# Charge and shape in a minibinder against plasmid maintenance system killer

The binding site on the bacterial plasmid maintenance system killer protein poses a problem of mixed chemistry. Acidic side chains, arginines and nonpolar groups share a small, mostly helical surface, and any partner that covers it must compensate for the water it strips from the charges. Here a 92-residue minibinder is edited against this site. Every structure and binding effect described is a computational prediction, not a measurement.

Target sequence: MKIRNVIHKGLRRFIEEDDASGLQSAFVPKLRRIISFLQDMEQEEELRTVPSWKAHQLTGDRKGTWSLFVTKNWRLTFRIDRTEIEIIDLDYEDYH

Starting binder sequence: SMSKKQIRQRIRQVKADTPEIGALFRRKQRKLRKQIVAAKAEIEADGHMSPKQKARLDHLQDMLEEYIGLGVESKAMGKAEVAALKVELAAQ

The two are predicted to dock like this:
């Protein structure tokens, strides 16, 4: 799927410029694998095919937002525009 | 807890989904193998492997290894879930 926009500045620089300086180097290989999967993904249901990501949709005020496990402290979050078949608001969030 | 009807429905769903997930990862593997071939051809044409080209090739190979493992894991997990559901169904 096309990634329309990226909220986290360090992640945006990584995706758009291949510049990982805004990310922790230890997690860059895992982030690259997830981003490559998202860019190759054709259907939303593919997110659940990688058990280690613990892919799920958030509830409440963030209903419809996907969350993927990166580390115990970090998540990738995004929404999917089902009309354009694109990823929107891709973010890299501190999880507590 | 699930009813007998719900358990049977879940078994049918897992049996339908498991081959589709396997086929998905086989398709992704084929795409990665084509990309790996193309990346190696670029390096050969250049006569030199730059650090960026090495990083790209290493990444593609890591992705391929991961998708092979996920295909194997998905099949094993589908079989295990069906077996567990059949035990639960028989226990009712």
């Amino acid at each position: 799927m096309k990634i329309r926009n990226v909220i986290h500045k360090g992640l945006r620089r990584f995706i758009e410029e291949d510049d990982a300086s805004g990310l922790q180097s230890a997690f860059v290989p895992k982030l690259r694998r997830i981003i490559s999967f998202l860019q190759d993904m054709e259907q939303e249901e593919e997110l659940r095919t990688v058990p280690s990501w613990k892919a799920h949709q958030l509830t409440g005020d963030r209903k419809g937002t996907w969350s993927l496990f990166v580390t115990k402290n970090w998540r990738l979050t995004f929404r999917i525009d089902r009309t354009e078949i694109e990823i929107i608001d891709l973010d890299y969030e501190d999880y507590h | 807890s699930m009813s007998k009807k719900q358990i049977r429905q879940r078994i049918r769903q897992v049996k339908a989904d498991t081959p589709e997930i396997g086929a998905l990862f086989r398709r992704k593997q084929r795409k990665l193998r084509k990309q790996i071939v193309a990346a190696k051809a670029e390096i050969e044409a250049d006569g030199h492997m730059s650090p960026k080209q090495k990083a790209r090739l290493d990444h593609l190979q890591d992705m391929l290894e991961e998708y092979i493992g996920l295909g194997v894991e998905s099949k094993a997990m589908g079989k295990a879930e069906v077996a567990a559901l059949k035990v639960e169904l028989a226990a009712q």

The binder's first helix sets Leu24 and Phe25 against target Thr49, while its Arg27, Lys28 and Lys31 meet an acidic patch formed by target Asp40, Glu42 and Glu46. The second helix runs past target Arg32, Arg33 and Ser36 toward Val50 and Pro51. Both helices touch target Phe37. Each mutant is made from, and compared with, the best design so far, called the baseline.

## Around target Phe37

Predicted affinity goes down when binder Tyr67 is changed to Phe. The tyrosine rests against target Phe37; the phenylalanine keeps that contact and also reaches target Ser36 and Asp40. The binder shifts, however, and among other changes its Phe25 leaves target Thr49 and its Lys28 leaves target Phe37. These losses may outweigh the local gain, and the starting design remains the baseline.

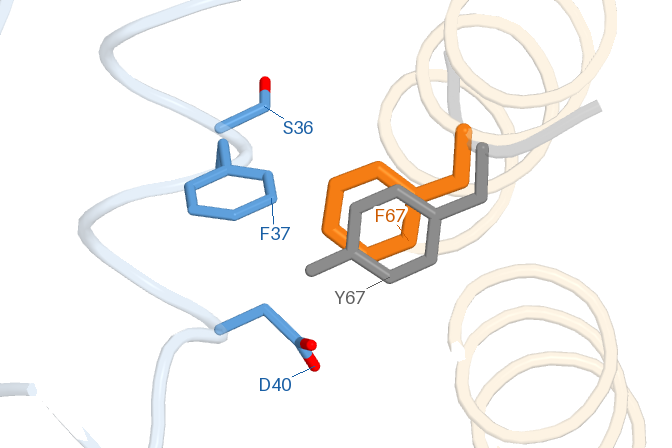
Binder Tyr67 to Phe beside target Ser36, Phe37 and Asp40, with the old side chain in gray (overlaid on the new pose), the new one in orange and target residues in blue. These views use one predicted model apiece and draw its polar contacts as dashes; the discussion ignores those that don't recur across predictions.

Binder Lys28 to Phe is a large loss for predicted binding. The lysine lies against target Phe37 and forms salt bridges with target Asp40 and Glu46. A phenyl ring offers nonpolar surface but cannot pair with either carboxylate, which may be why the mutant cannot be placed reliably on the target.

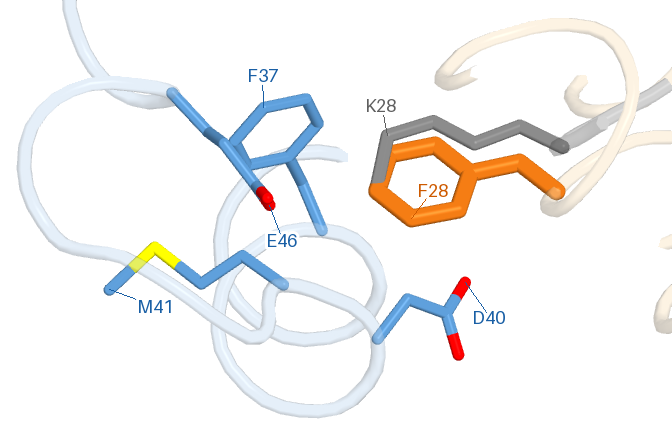
Binder Lys28 to Phe, with target Phe37, Asp40, Met41 and Glu46.

The mutant combining binder Tyr67 to Ile and Ser74 to Gly is expected to bind more avidly than the baseline. Isoleucine preserves the contact with target Phe37, while position 74 has no persistent partner before or after. In the shifted pose, binder Lys31 gains a salt bridge to target Glu42 and a hydrogen bond to the backbone of target Asp40, although binder His59 leaves target Arg32 and Ser36. Better engagement of the acidic patch is a plausible cause, but neither edit can be credited alone. Both are carried forward.

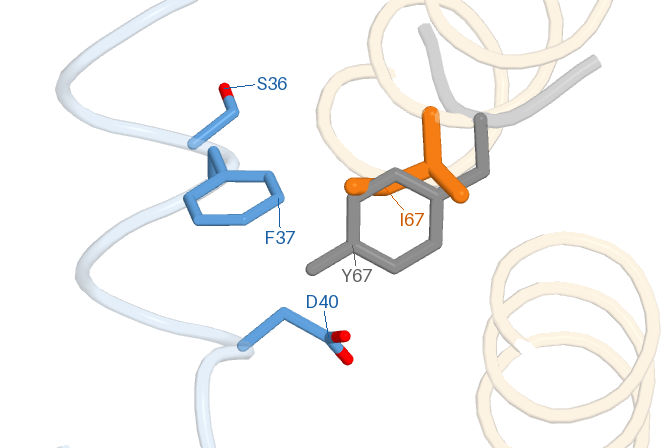
Binder Tyr67 to Ile near target Ser36, Phe37 and Asp40, with the old binder overlaid on the new pose.

## The flanks of the helices

With binder Gln61 to Lys, the modelled complex is likely tighter than with the baseline. Neither side chain makes lasting contact with the target, so the contacts do not explain the improvement. Lys61 joins the baseline.

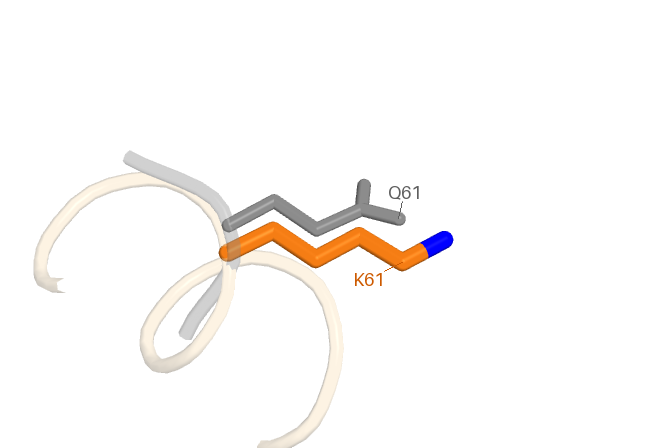
Binder Gln61 to Lys, with no target residue near enough to be drawn.

Binder Leu24 to Phe is examined next, and predicted binding is greatly diminished by it. Leucine fits against target Glu46 and Thr49, whereas the mutant has no dependable binding geometry. The larger, rigid ring may fit poorly where the branched aliphatic group sits.

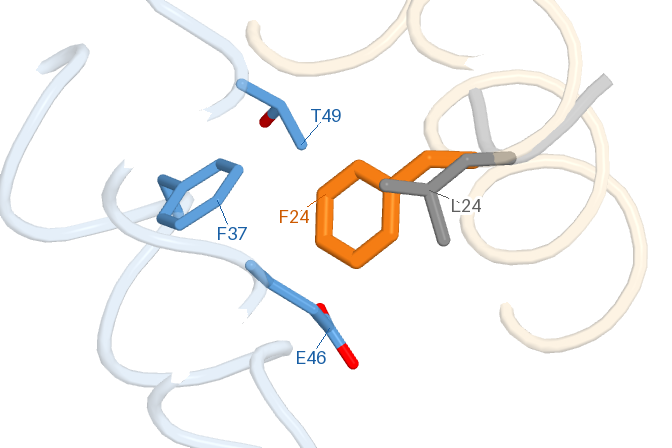
Binder Leu24 to Phe, overlaid on the earlier pose beside target Phe37, Glu46 and Thr49.

Together, binder His59 to Asn and Met63 to Ser leave the predicted hold on the target much looser. In the current baseline, the histidine hydrogen-bonds to target Gln39 and the methionine lies across target Gln39 and Asp40. The asparagine finds no regular partner, the serine only grazes target Ser36 and Gln39, and binder Glu73 loses a salt bridge to target Arg33. The smaller side chains probably lack the necessary reach, though their separate effects are unknown.

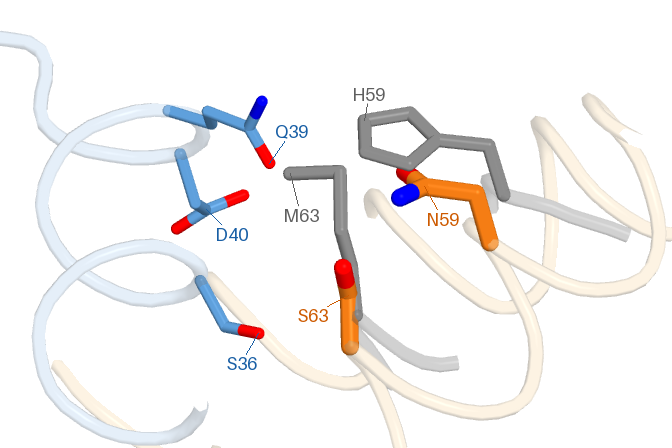
Binder His59 to Asn and Met63 to Ser, with target Ser36, Gln39 and Asp40.

## The acidic patch and its rim

Predicted affinity for the binder Lys31 to His mutant falls steeply. Lysine pairs with target Asp40 and Glu42 and hydrogen-bonds to the Asp40 backbone; histidine merely brushes Asp40. Being shorter and mostly uncharged at neutral pH, it seems unable to serve the two carboxylates.

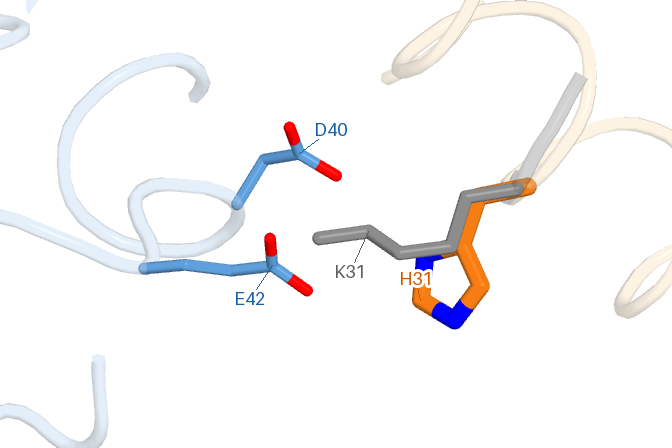
Binder Lys31 to His, with target Asp40 and Glu42.

Binder Leu24 to Tyr is a loss for predicted binding. Tyrosine retains the contacts with target Glu46 and Thr49, adds a hydrogen bond to Glu46 and reaches target Phe37. Neighbouring contacts rearrange, however, and binder Ile67 no longer touches that phenylalanine. The hydrogen bond may partly offset the cost of a bulky ring, which would explain why tyrosine fares less badly here than phenylalanine.

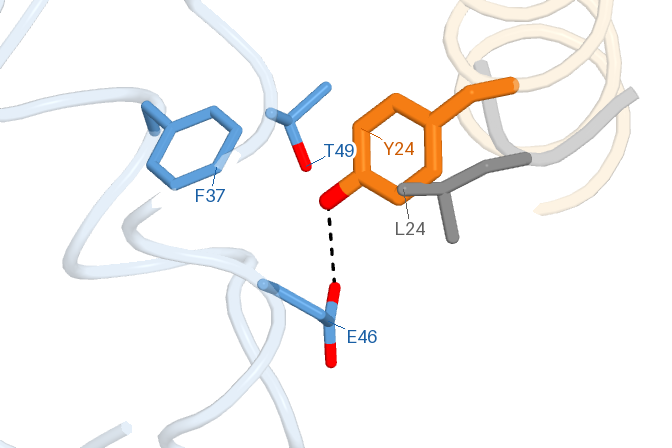
Binder Leu24 to Tyr, with target Phe37, Glu46 and Thr49.

The mutant bearing binder Lys28 to Gln and Glu66 to Asp is expected to bind far less avidly than the baseline. Glutamine removes the charge that pairs with target Asp40 and Glu46. Aspartate shortens a side chain that lies along target Arg32, Arg33 and Ser36 and forms a salt bridge with Arg33. No well-defined complex emerges, as with Phe at binder position 28, but either edit could contribute.

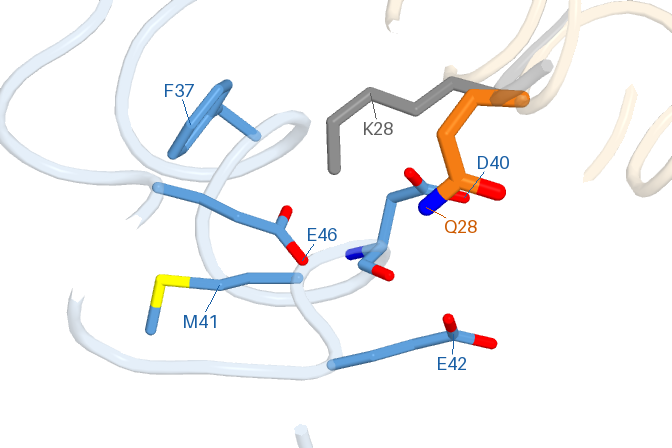
Binder Lys28 to Gln, overlaid on the earlier pose beside target Phe37, Asp40, Met41, Glu42 and Glu46.

With binder Lys31 to Ser and Leu32 to Lys, the computed complex is likely much looser. Serine keeps none of the lysine's bonds to target Asp40 and Glu42. At binder position 32, simple packing against target Asp40 becomes a salt bridge, while binder Lys28 and Met63 lose their packing against that aspartate. A positive charge moved one residue along the helix apparently does not replace the original arrangement.

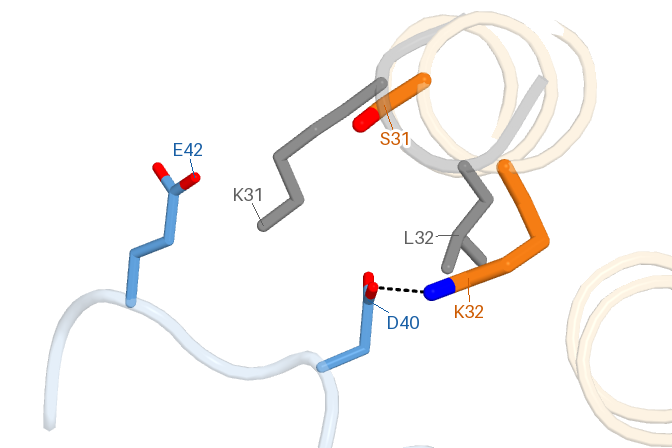
Binder Lys31 to Ser and Leu32 to Lys, with target Asp40 and Glu42.

When binder Lys28 to His is examined, predicted binding is sharply diminished. The lysine's contacts with target Phe37, Asp40 and Glu46 give way to an uncertain placement of the whole binder. Polarity alone appears insufficient, since histidine has neither the length nor the dependable charge of lysine.

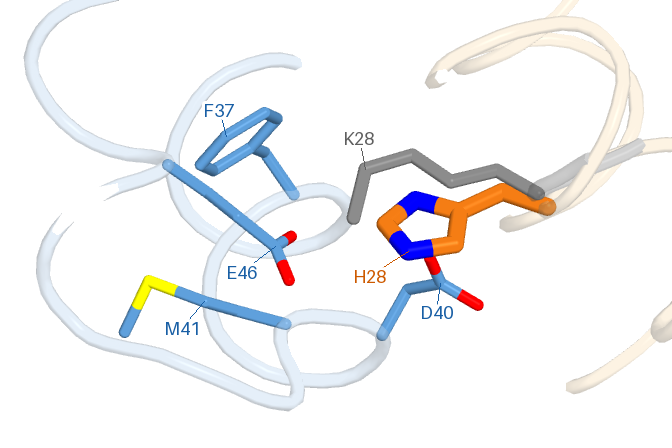
Binder Lys28 to His, overlaid on the earlier pose beside target Phe37, Asp40, Met41 and Glu46.

Binder Leu24 to Ala leaves the modelled hold far looser than in the baseline. A methyl group presumably cannot fill the space against target Glu46 and Thr49, and the mutant adopts no reliable pose. Taken with the aromatic replacements, this suggests a narrow preference for size and shape.

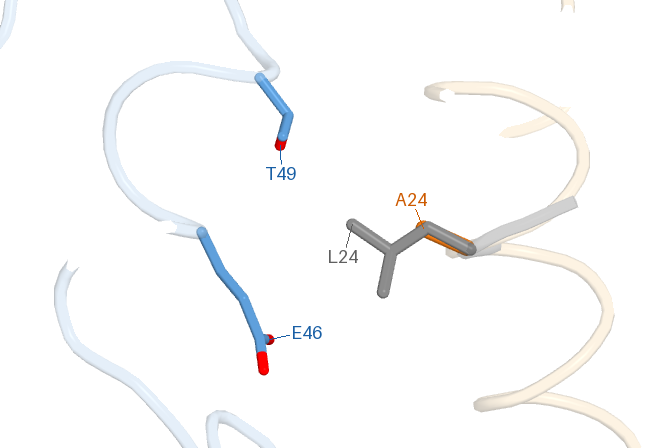
Binder Leu24 to Ala, overlaid on the earlier pose beside target Glu46 and Thr49.

## The arginine pair

Predicted affinity drops markedly for the binder His59 to Phe mutant. The hydrogen bond to target Gln39 is exchanged for packing against target Arg32 and Ser36. Other contacts change too, with binder Lys31 losing its bond to the backbone of target Asp40. The new packing seems a poor trade for these polar interactions.

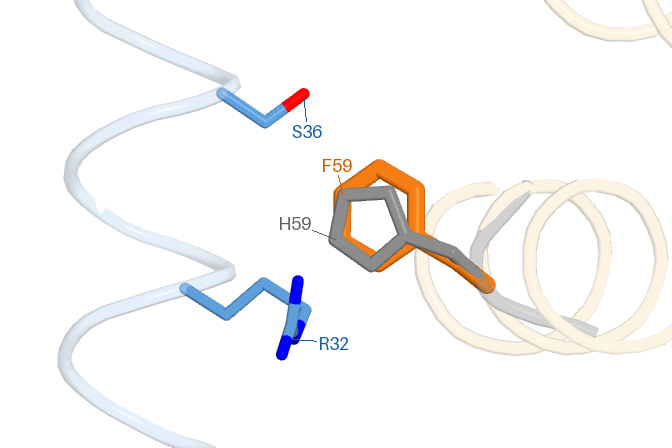
Binder His59 to Phe near target Arg32 and Ser36, with the old binder overlaid on the new pose.

Binder Glu66 to Tyr is a gain for predicted binding. The salt bridge with target Arg33 disappears, but the ring lies against that arginine and the tyrosine hydrogen-bonds to target Trp53. Aromatic faces associate well with arginine, so a ring tipped with a hydroxyl plausibly suits this spot. The pose also shifts: binder Phe25 returns to target Thr49 and binder His59 to target Arg32 and Ser36, at the expense of some contacts made by binder Leu24, Lys28 and Lys31. Tyr66 enters the baseline.

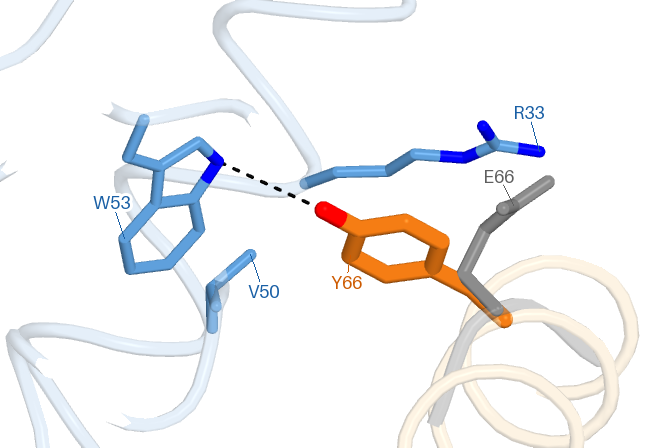
Binder Glu66 to Tyr near target Arg33, Val50 and Trp53, with the old binder overlaid on the new pose.

## From target Phe37 to Pro51

The mutant with binder Leu24 to Ile and Phe25 to Leu is predicted to bind less avidly than the baseline. Isoleucine adds target Thr49 to the existing contact with Glu46, and binder Asp17 and Glu20 gain salt bridges to target Arg48. However, binder position 25 keeps only target Thr49, and both it and binder Met63 lose target Phe37. Uncovering that ring may cost more than the new ion pairs return, although the two edits are not separated.

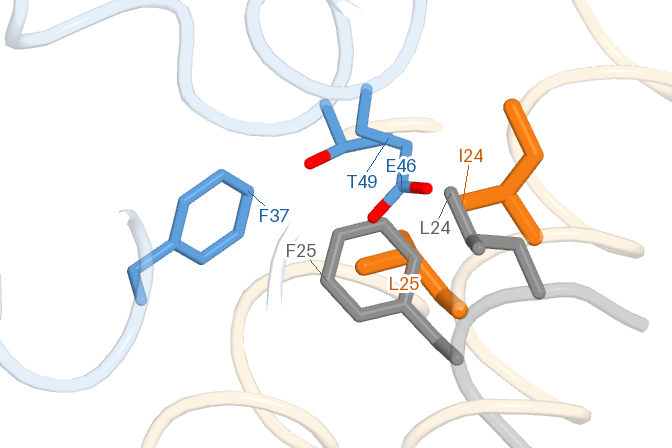
Binder Leu24 to Ile and Phe25 to Leu, with target Phe37, Glu46 and Thr49.

The modelled complex bearing binder Glu73 to Ala is likely far looser than that of the baseline. Glutamate only skims target Pro51 and alanine has no stable contact, yet the binder takes up a different pose. So small a local change does not account for the size of the loss.

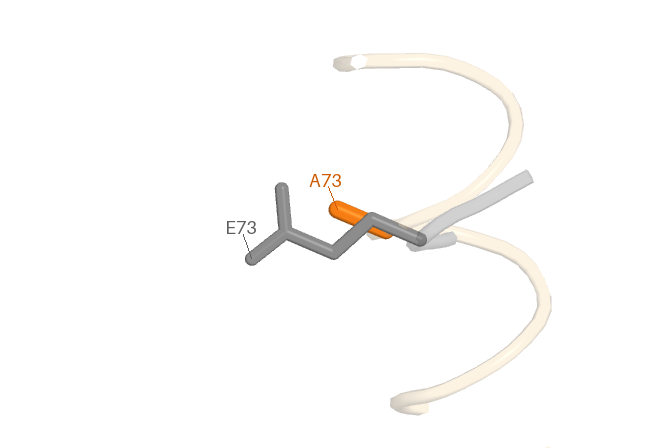
Binder Glu73 to Ala, with the old binder overlaid on the new pose and no target residue near enough to be drawn.

Here binder Lys28 to Leu is examined, and computed binding is greatly diminished. Leucine keeps neither the salt bridges to target Asp40 and Glu46 nor the contact with target Phe37, and the binder sits differently. Every replacement tried here removes the long cationic side chain, which suggests that its ion pairs help fix the binder's position.

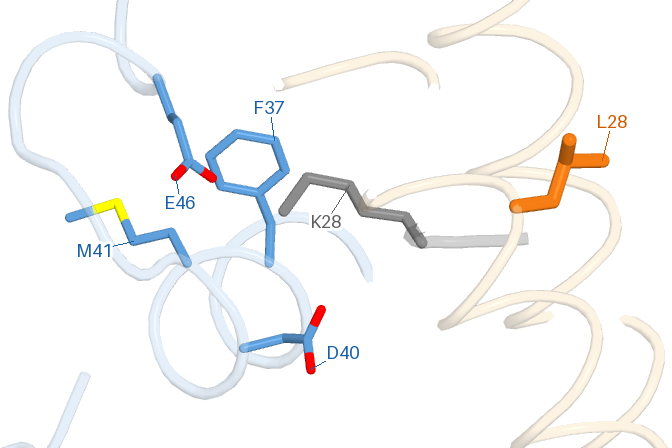
Binder Lys28 to Leu, with target Phe37, Asp40, Met41 and Glu46.

## Opposite target Arg33

Binder Asp62 to His leaves the predicted hold much looser. In this baseline the aspartate forms a salt bridge with target Arg33, whereas histidine has no lasting partner. The binder shifts, its His59 losing the hydrogen bond to target Ser36, its Met63 leaving target Arg33 and its Ile67 leaving target Phe37. A bond from position 62 may therefore help seat the second helix.

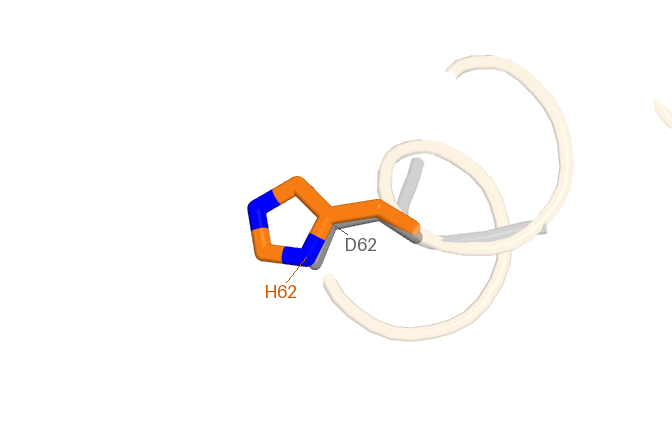
Binder Asp62 to His, with the old binder overlaid on the new pose and no target residue within drawing range.

Predicted affinity for the binder Asp62 to Ser mutant goes down. A hydrogen bond to target Arg33 replaces the salt bridge. This neutral link probably preserves part of the interaction, consistent with a milder loss than for histidine, and the baseline keeps its aspartate.

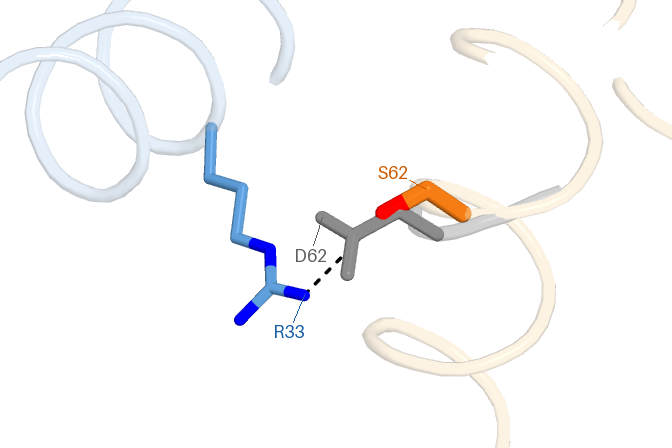
Binder Asp62 to Ser, with target Arg33.

## The interface as a whole

The best design carries Gln61 to Lys, Glu66 to Tyr, Tyr67 to Ile and Ser74 to Gly. It is predicted to bind far better than the starting design, and its interface is modelled with confidence.

Final binder sequence: SMSKKQIRQRIRQVKADTPEIGALFRRKQRKLRKQIVAAKAEIEADGHMSPKQKARLDHLKDMLEYIIGLGVEGKAMGKAEVAALKVELAAQ

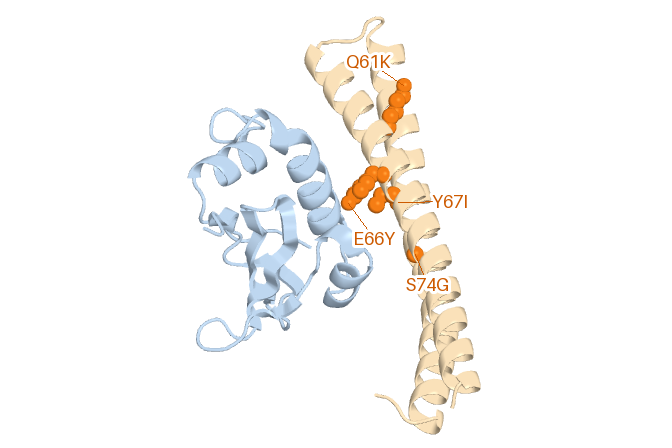
The whole final complex, with the target in pale blue, the binder in pale orange and side chains that differ from the start as orange spheres.

On the binder's first helix, the predictions favor lysines at positions 28 and 31, long and charged enough to pair with target Asp40, Glu42 and Glu46. Beside them they favor a medium-sized aliphatic residue, Leu24, against target Glu46, together with binder Phe25 over target Phe37 and Thr49.

On the second helix, they favor surrounding target Arg33 with the binder's acidic Asp62, flexible nonpolar Met63 and aromatic Tyr66, which also bonds to target Trp53. Binder His59 supplies a hydrogen bond to target Ser36, and binder Ile67, introduced together with Gly74, helps cover target Phe37. Binder Lys61 and Glu73 are also preferred, for reasons the contacts leave open.

The predictions argue against neutralizing or relocating the binder's charges at positions 28 and 31, placing a ring or a very small side chain at 24, shortening 59 and 63 together, and giving up the polar bonds at 59 or 62. They also caution against judging an edit by its new contacts alone, since these often come with losses elsewhere on the interface.